Designing a nanobody against the flagellar chaperone FlgN

This site on FlgN poses a problem of mixed chemistry. Its largely helical surface sets nonpolar side chains among histidines, glutamines and charged residues, so a binder must cover the oily parts while accommodating the polar groups beside them.

The target sequence is: MKRSDVLRSVISGVHTDHAGYQALRRLLDEQFDAALRHDTQALAELGTRISTQVALLDESRRERMRQVALLGLRAPASMEHVIALFAQNTRDAVAQLWNALEALVVECKALNTRNCRLMMEQHAMMQRVLDGETDTYAPT

The starting nanobody is: QVQLVESGGGLVQPRGSLRLSCAASGFNLGEAYLSWYRQAPGKEREMVSTILVGLDIENYSDSVKGRFTISRDNAKNTVYLHMNSLKPEDTAVYYCNAYTKDGKPWGQGTQVTVSS

This is the structural model for those sequences.
């Protein structure tokens, strides 16, 4: 396989992963809405769909790492080093695709944290109510 | 200053076709990663199609794959979204967006309405 074919395959994978992270973002937004509604069936279904999407993205990242290794770069190779292998007139476009993917990954992390916080707060509120049912006022 | 301007939206019947334009100024399309998004009333904005002009690499969401095609005219510094086999579900405001070295412009959007 020629170096140019490997470079195109790497970037095509990054491009596909941008769409995959867009799908994950939508699932995380649906999870937030389901959590607000206390829709436990939707949350269970979304949990499965999210896990599946994350597994697909992780497999894609691992394949990208294998492809980057074929480029003969010093370990640890960075995407900056990969981008530098492209012709000068396309480097900016490739860099912008990578920046878009990075921004979306950061957004997905923030959404996941938001969702986890909401569900933790709902769980903590329920525990306070249940503990309150066992509380009695006792003379000190 | 980097800018995007969408045009070409309108009212169309089901199974009809429409071409949207996204004209870029202040940067070259070949140096950018450009996307079409849409937002239906009461829904989150969703990706429709993307293009990496310098490498002729395109992607489409599953909901539009096979019906929509993205293309470019480098001389006019413009990207097109060719929408075919339109459905009522495609009704939305369509936006273009780009990642450029000088900014991340969004257009103001163009309304597409597919009547039932």
């Amino acid at each position: 396989m020629k170096r140019s074919d490997v470079l195109r395959s790497v970037i095509s994978g990054v491009h596909t992963d941008h769409a995959g992270y867009q799908a994950l973002r939508r699932l995380l937004d649906e999870q937030f809405d389901a959590a607000l509604r206390h829709d436990t069936q939707a949350l269970a279904e979304l949990g499965t769909r999210i896990s599946t999407q994350v597994a697909l993205l992780d497999e894609s990242r691992r394949e990208r790492m294998r492809q980057v290794a074929l480029l003969g770069l010093r370990a640890p190779a960075s995407m900056e080093h990969v981008i530098a292998l492209f012709a000068q007139n396309t480097r900016d476009a490739v860099a912008q695709l990578w920046n878009a993917l990075e921004a979306l990954v950061v957004e997905c992390k923030a959404l996941n944290t938001r969702n986890c916080r909401l569900m933790m707060e709902q769980h903590a509120m329920m525990q306070r109510v249940l503990d309150g049912e066992t509380d009695t006022y006792a003379p000190t | 200053q980097v800018q995007l301007v969408e045009s070409g939206g309108g009212l169309v019947q089901p199974r009809g076709s429409l071409r949207l334009s996204c004209a870029a100024s202040g940067f070259n399309l070949g140096e950018a990663y450009l996307s079409w998004y849409r937002q239906a009333p009461g829904k989150e904005r969703e990706m429709v199609s993307t293009i990496l002009v310098g490498l002729d690499i395109e992607n489409y969401s599953d909901s539009v794959k096979g019906r929509f095609t993205i293309s470019r005219d480098n001389a006019k510094n413009t990207v097109y979204l060719h929408m075919n086999s339109l459905k009522p579900e495609d009704t939305a405001v369509y936006y273009c967006n780009a990642y450029t070295k000088d900014g991340k412009p969004w257009g103001q959007g163009t309304q597409v309405t597919v009547s039932s």

All structures and binding effects here are computed, and none is measured. Numbering is sequential along each chain and follows no antibody scheme. Every edit is made in the binder, and each variant is compared with the parent sequence, meaning the best design so far.

1. Is Y33L, in CDR1, likely to be harmful to binding? Result: Yes, it is predicted to be harmful. The binder's Tyr33 lies against the target's His15, His18, Gln96, Leu97 and Ala100, and hydrogen-bonds to His18. With leucine, the complex cannot be modelled reliably. A smaller, branched side chain probably cannot span this patch as a flat ring does. Tyr33 stays.

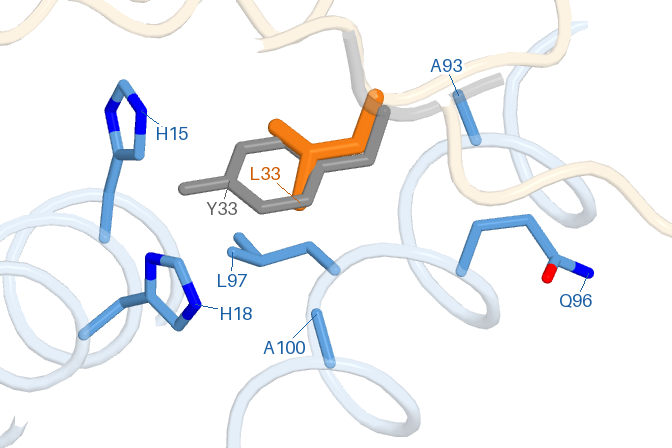
Y33L is overlaid on the earlier design's pose near target His15, His18 and Leu97, with the old side chain gray, the new one orange and target residues blue. Here and below, any dashes link polar atoms that lie close in one sampled model; some don't hold up in repeat predictions, and the text doesn't count them.

2. Would ordering Y33F give me a better binder than I have now? Result: Yes, a far better one is predicted. Phe33 touches the same target residues as tyrosine but gives up the hydrogen bond to His18. Elsewhere, the binder's Glu44 comes into contact with the target's Asp29. The ring seems to be what matters, and the hydroxyl may cost more to bury than its bond repays. Y33F joins the parent sequence.

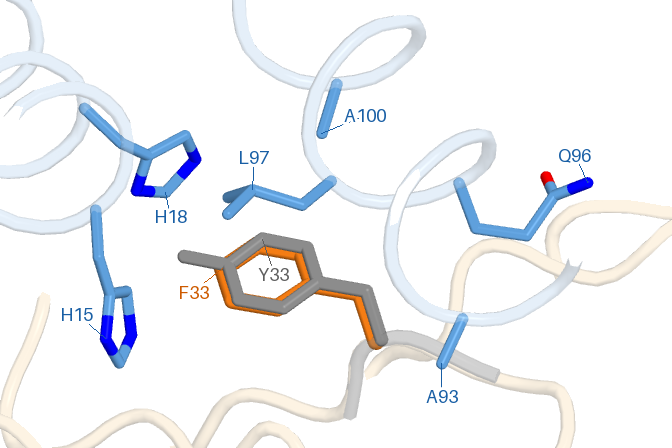
Y33F is shown with target His15, His18, Gln96, Leu97 and Ala100.

3. Tag the CDR2 variant E58M as a predicted better, worse or tie. Result: Tie. The binder's Glu58 only grazes the target's His15, and methionine does the same. Exchanging a charge for a nonpolar chain apparently matters little at a position so loosely involved. The parent sequence keeps Glu58.

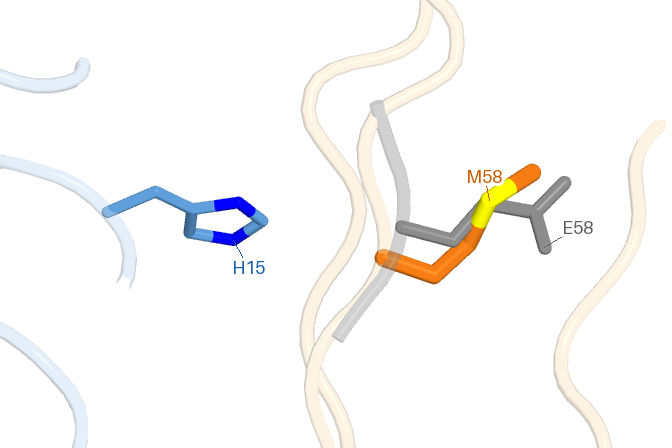
E58M is shown with target His15.

4. Is the CDR2 variant L52Y expected to bind less well than the parent sequence? Result: Yes, far less well. The binder's Leu52 rests on the target's Ala93 and Leu97, a natural match of nonpolar groups. Tyrosine leaves the binding arrangement uncertain, plausibly because its long, rigid ring and hydroxyl do not fit that space. Leu52 is retained.

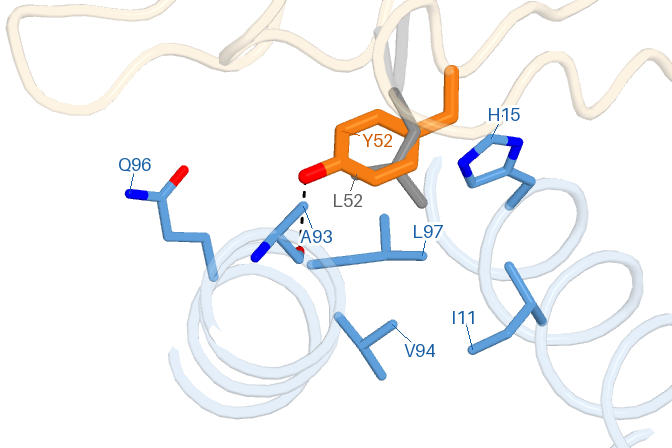
L52Y is shown with target Ala93, Val94 and Leu97.

5. Is A32W, in CDR1, likely to harm binding? Result: Yes, the predicted harm is large. The binder's Ala32 has only slight contact with the target's Ala93 and Gln96, and the tryptophan variant yields no trustworthy model of the complex. Slight contact need not mean spare room: the bulky indole may crowd the target or distort its own loop. The edit is dropped.

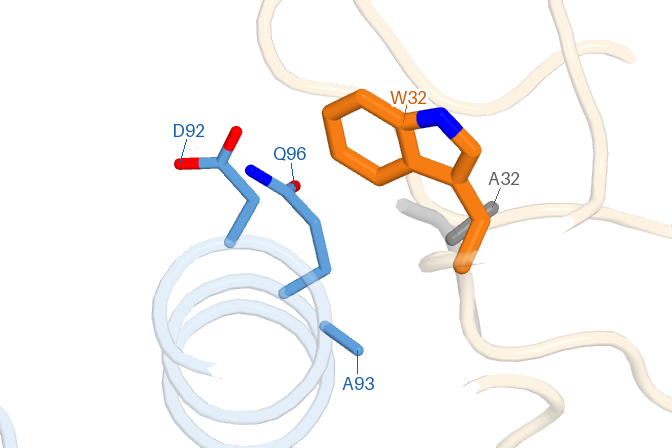
A32W is overlaid on the earlier design's pose near target Asp92, Ala93 and Gln96.

6. Would ordering the CDR1 variant E31W be expected to give me a better binder? Result: No, a far worse one is predicted. The binder's Glu31 sits near the target's Asp92, a pairing of like charges. Tryptophan removes the charge, yet the variant cannot be placed on the target with confidence. Any relief from repulsion seems outweighed, perhaps by putting a hydrophobic group in polar surroundings. Glu31 stays.

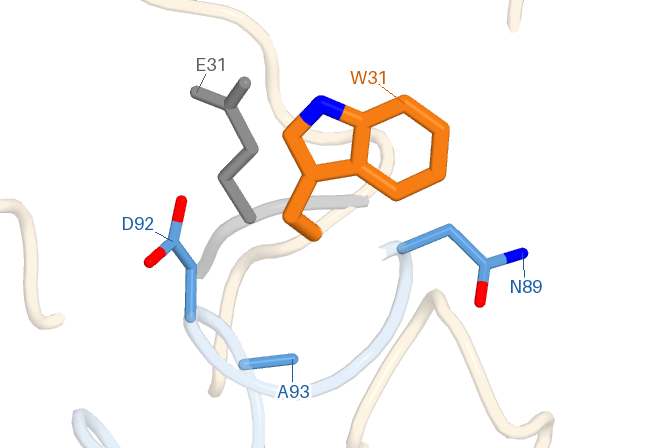
E31W is overlaid on the earlier design's pose near target Asn89, Asp92 and Ala93.

7. Which predicted tag fits the CDR2 variant L55W: better, worse or tie? Result: Worse, by a wide margin. The binder's Leu55 makes a backbone hydrogen bond to the target's Arg8, and in the starting design it also leans on the target's Thr90. With tryptophan, no dependable binding mode emerges. The large ring may push the loop away from the position that this bond needs. Leu55 is kept.

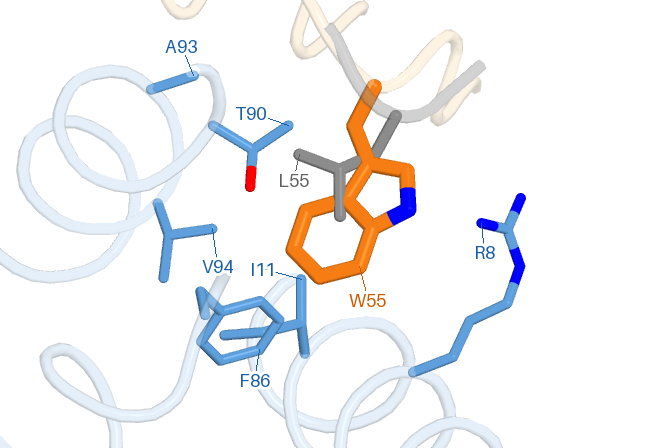
L55W is overlaid on the earlier design's pose near target Arg8, Ile11 and Thr90.

8. Is the CDR2 variant I57L expected to bind less well than the parent sequence? Result: No, it is predicted to bind better. The binder's Ile57 meets the target's Arg8 and His15, whereas Leu57 meets Ile11, Ser12 and His15. The binder's Leu55 also reaches the target's Ile11, while its Thr50 loses close packing with His15. Leucine branches farther from the backbone than isoleucine, which may help it cover the nonpolar Ile11. I57L is carried forward.

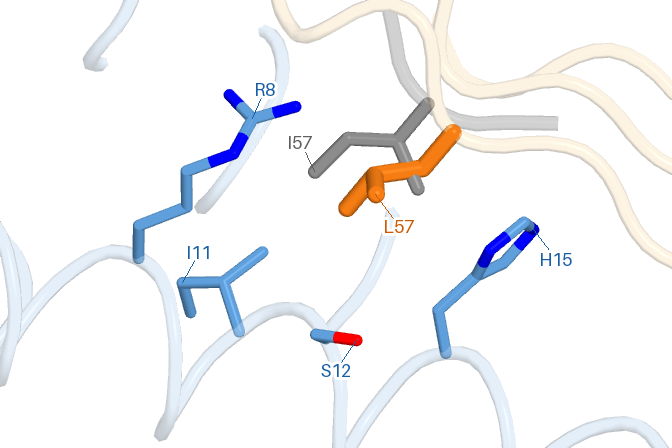
I57L is shown with target Arg8, Ile11, Ser12 and His15.

9. Is T50I, in CDR2, likely to be harmful to binding? Result: Yes, it is predicted to be very harmful. The binder's Thr50 hydrogen-bonds to the target's His15. Isoleucine replaces the hydroxyl with a larger hydrocarbon group, and the modelled complex becomes unreliable. The lost bond, the added bulk or both could be responsible. Thr50 remains.

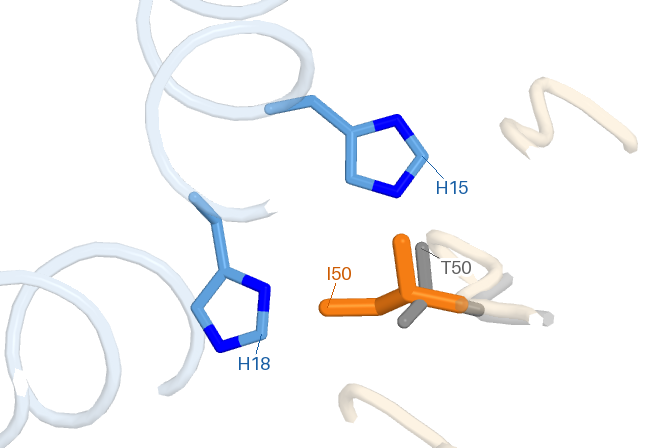
T50I is overlaid on the earlier design's pose near target His15 and His18.

10. Would ordering the CDR3 variant Y99R be expected to give me a better binder? Result: Yes, a better one is predicted. The binder's Tyr99 lies along the target's Gln96, Asn99 and Ala100, and arginine keeps the contacts with Gln96 and Ala100. Elsewhere, the binder's Glu31 is no longer close to the target's Asp92, and its Leu55 slips off the target's Ile11. Arg99 forms no salt bridge with the target, so the gain may come from eased repulsion or from a flexible, polar-tipped chain suiting this edge. Y99R enters the parent sequence.

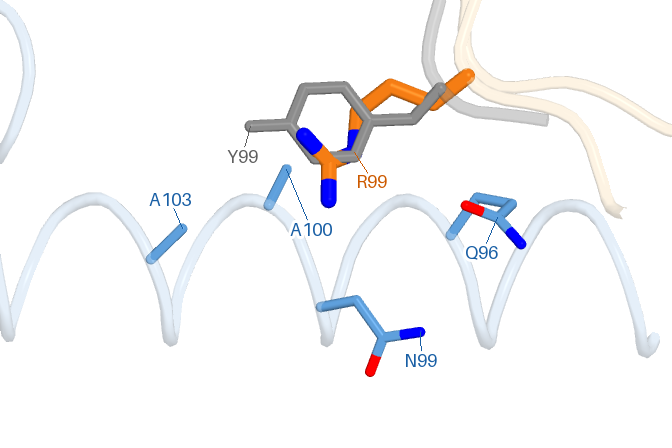
Y99R is shown with target Gln96, Asn99 and Ala100.

11. Tag the CDR2 variant L55G as a predicted better, worse or tie. Result: Much worse. The binder's Leu55 still has its backbone hydrogen bond to the target's Arg8. Glycine could in principle make that bond too, but the variant has no convincing docked structure. Since tryptophan also fares badly here, a medium-sized side chain may be needed to hold the loop in shape. The edit is set aside.

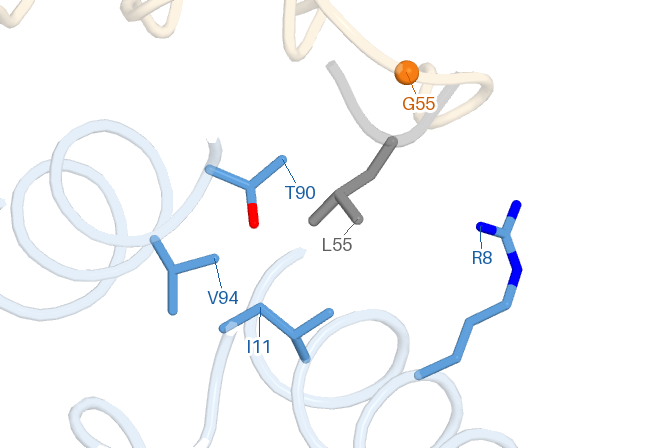
L55G is overlaid on the earlier design's pose near target Arg8, Ile11 and Thr90.

12. Is the CDR2 variant I51R expected to bind less well than the parent sequence? Result: Yes, far less well. Isoleucine and arginine alike merely brush the target's His15, though in the variant the binder's Glu31 again approaches the target's Asp92. These contacts hardly explain so large a loss. This position usually faces a nanobody's core, where a charge could unsettle the fold. Ile51 stays.

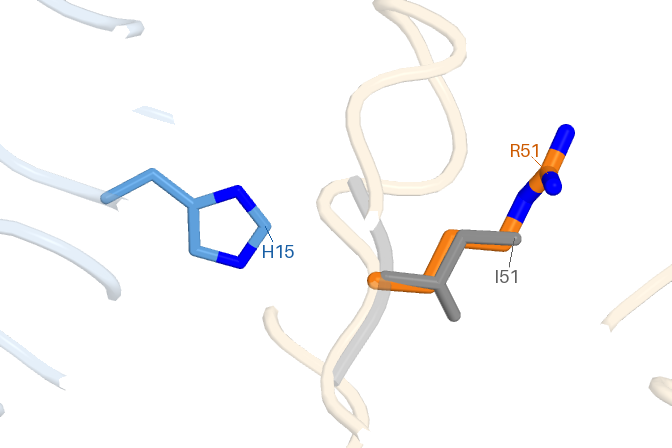
I51R is shown with target His15.

13. Is F33L, in CDR1, likely to harm binding? Result: Yes, it is predicted to be harmful. The binder's Phe33 spans the target's His15, His18, Gln96, Leu97 and Ala100, but leucine keeps only Leu97. Contacts gained by the binder's Leu55 with the target's Ile11, and by its Leu57 with His15, apparently do not compensate. As in variant 1, leucine seems a poor substitute for a ring. Phe33 is retained.

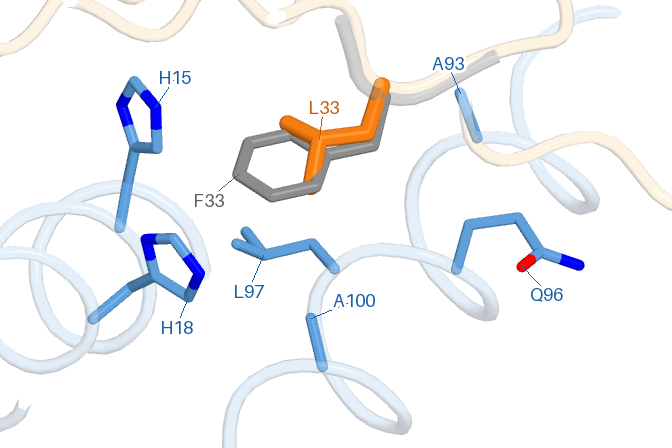
F33L is shown with target His15, His18, Gln96, Leu97 and Ala100.

14. Would ordering the CDR3 variant T100Y be expected to give me a better binder? Result: No, a worse one is predicted. The binder's Thr100 only skims the target's Gln96, and the much larger tyrosine does no more. The binder's Lys101 gains a backbone hydrogen bond to Gln96, so the contacts leave the decline unexplained. The parent sequence keeps Thr100.

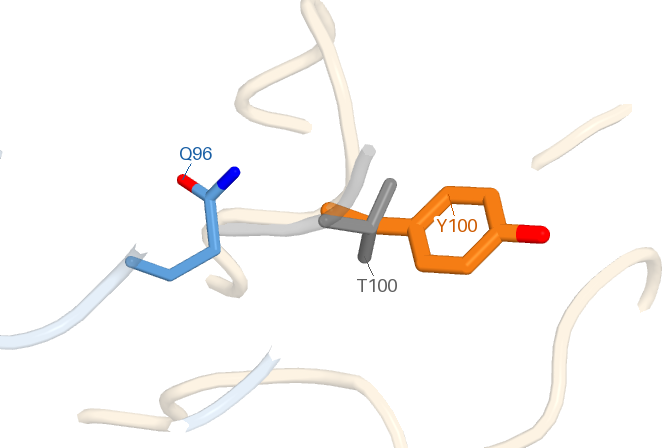
T100Y is shown with target Gln96.

15. Which predicted tag fits the CDR1 variant E31L: better, worse or tie? Result: Worse, and greatly so. The binder's Glu31 now has only faint contact with the target's Asp92 and Ala93. Leu31 gains a hydrogen bond between its backbone and that of Ala93, which does not account for the loss. Together with E31W, this suggests that hydrophobic side chains suit the position poorly. Glu31 stays.

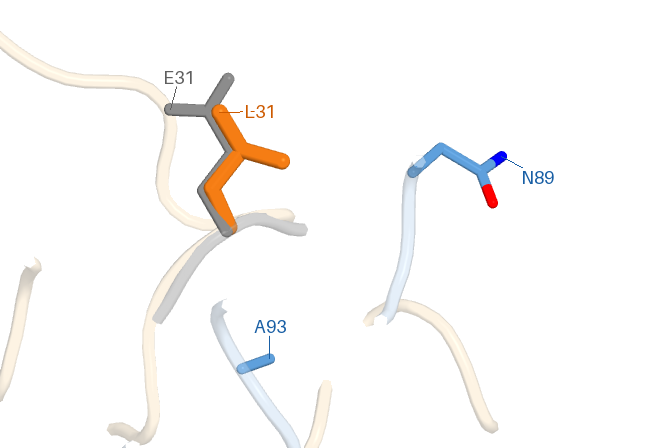
E31L is shown with target Asn89 and Ala93.

The best design overall is variant 10, which carries Y33F+I57L+Y99R. It is predicted to bind far better than the starting nanobody, and its interface is modelled with confidence.

Its sequence is: QVQLVESGGGLVQPRGSLRLSCAASGFNLGEAFLSWYRQAPGKEREMVSTILVGLDLENYSDSVKGRFTISRDNAKNTVYLHMNSLKPEDTAVYYCNARTKDGKPWGQGTQVTVSS

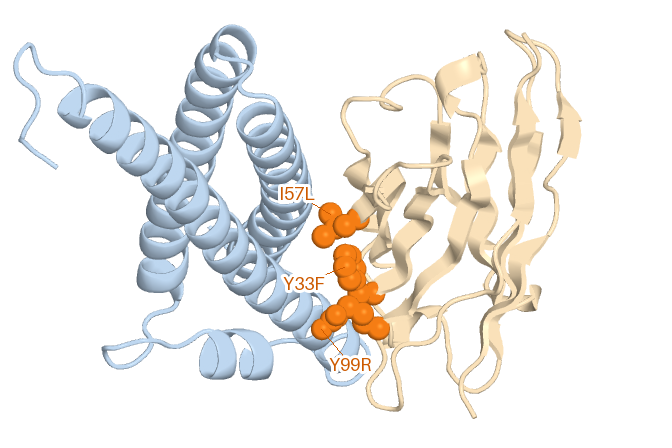
The whole final complex is shown with the target pale blue, the binder pale orange and the side chains that differ from the start as orange spheres.

For this target, the predictions favor an aromatic ring without a hydroxyl at binder position 33, spread between the target's His15 and His18 on one side and Gln96, Leu97 and Ala100 on the other. In CDR2 they favor medium-sized aliphatic side chains: Leu52 against the target's Ala93 and Leu97, Leu55 with its backbone bonded to Arg8, and Leu57 against Arg8, Ile11 and Ser12 in the final model. They also favor the small, polar Thr50 as a partner for the target's His15, and arginine over tyrosine at binder position 99, beside the target's Gln96 and Ala100.

Other binder residues support the modelled interface but go untested. Tyr37 hydrogen-bonds to the target's Gln22, Glu46 forms a salt bridge with Arg26, Met47 covers Ala19 and Gln22, and Asn59 bonds to the backbone of His15.

The predictions argue against large aromatics at binder positions 32, 52, 55 and 100, leucine at 33, glycine at 55, isoleucine at 50, arginine at 51 and hydrophobic replacements for Glu31. Throughout, they favor a close match of size and shape over added bulk or an extra hydrogen bond.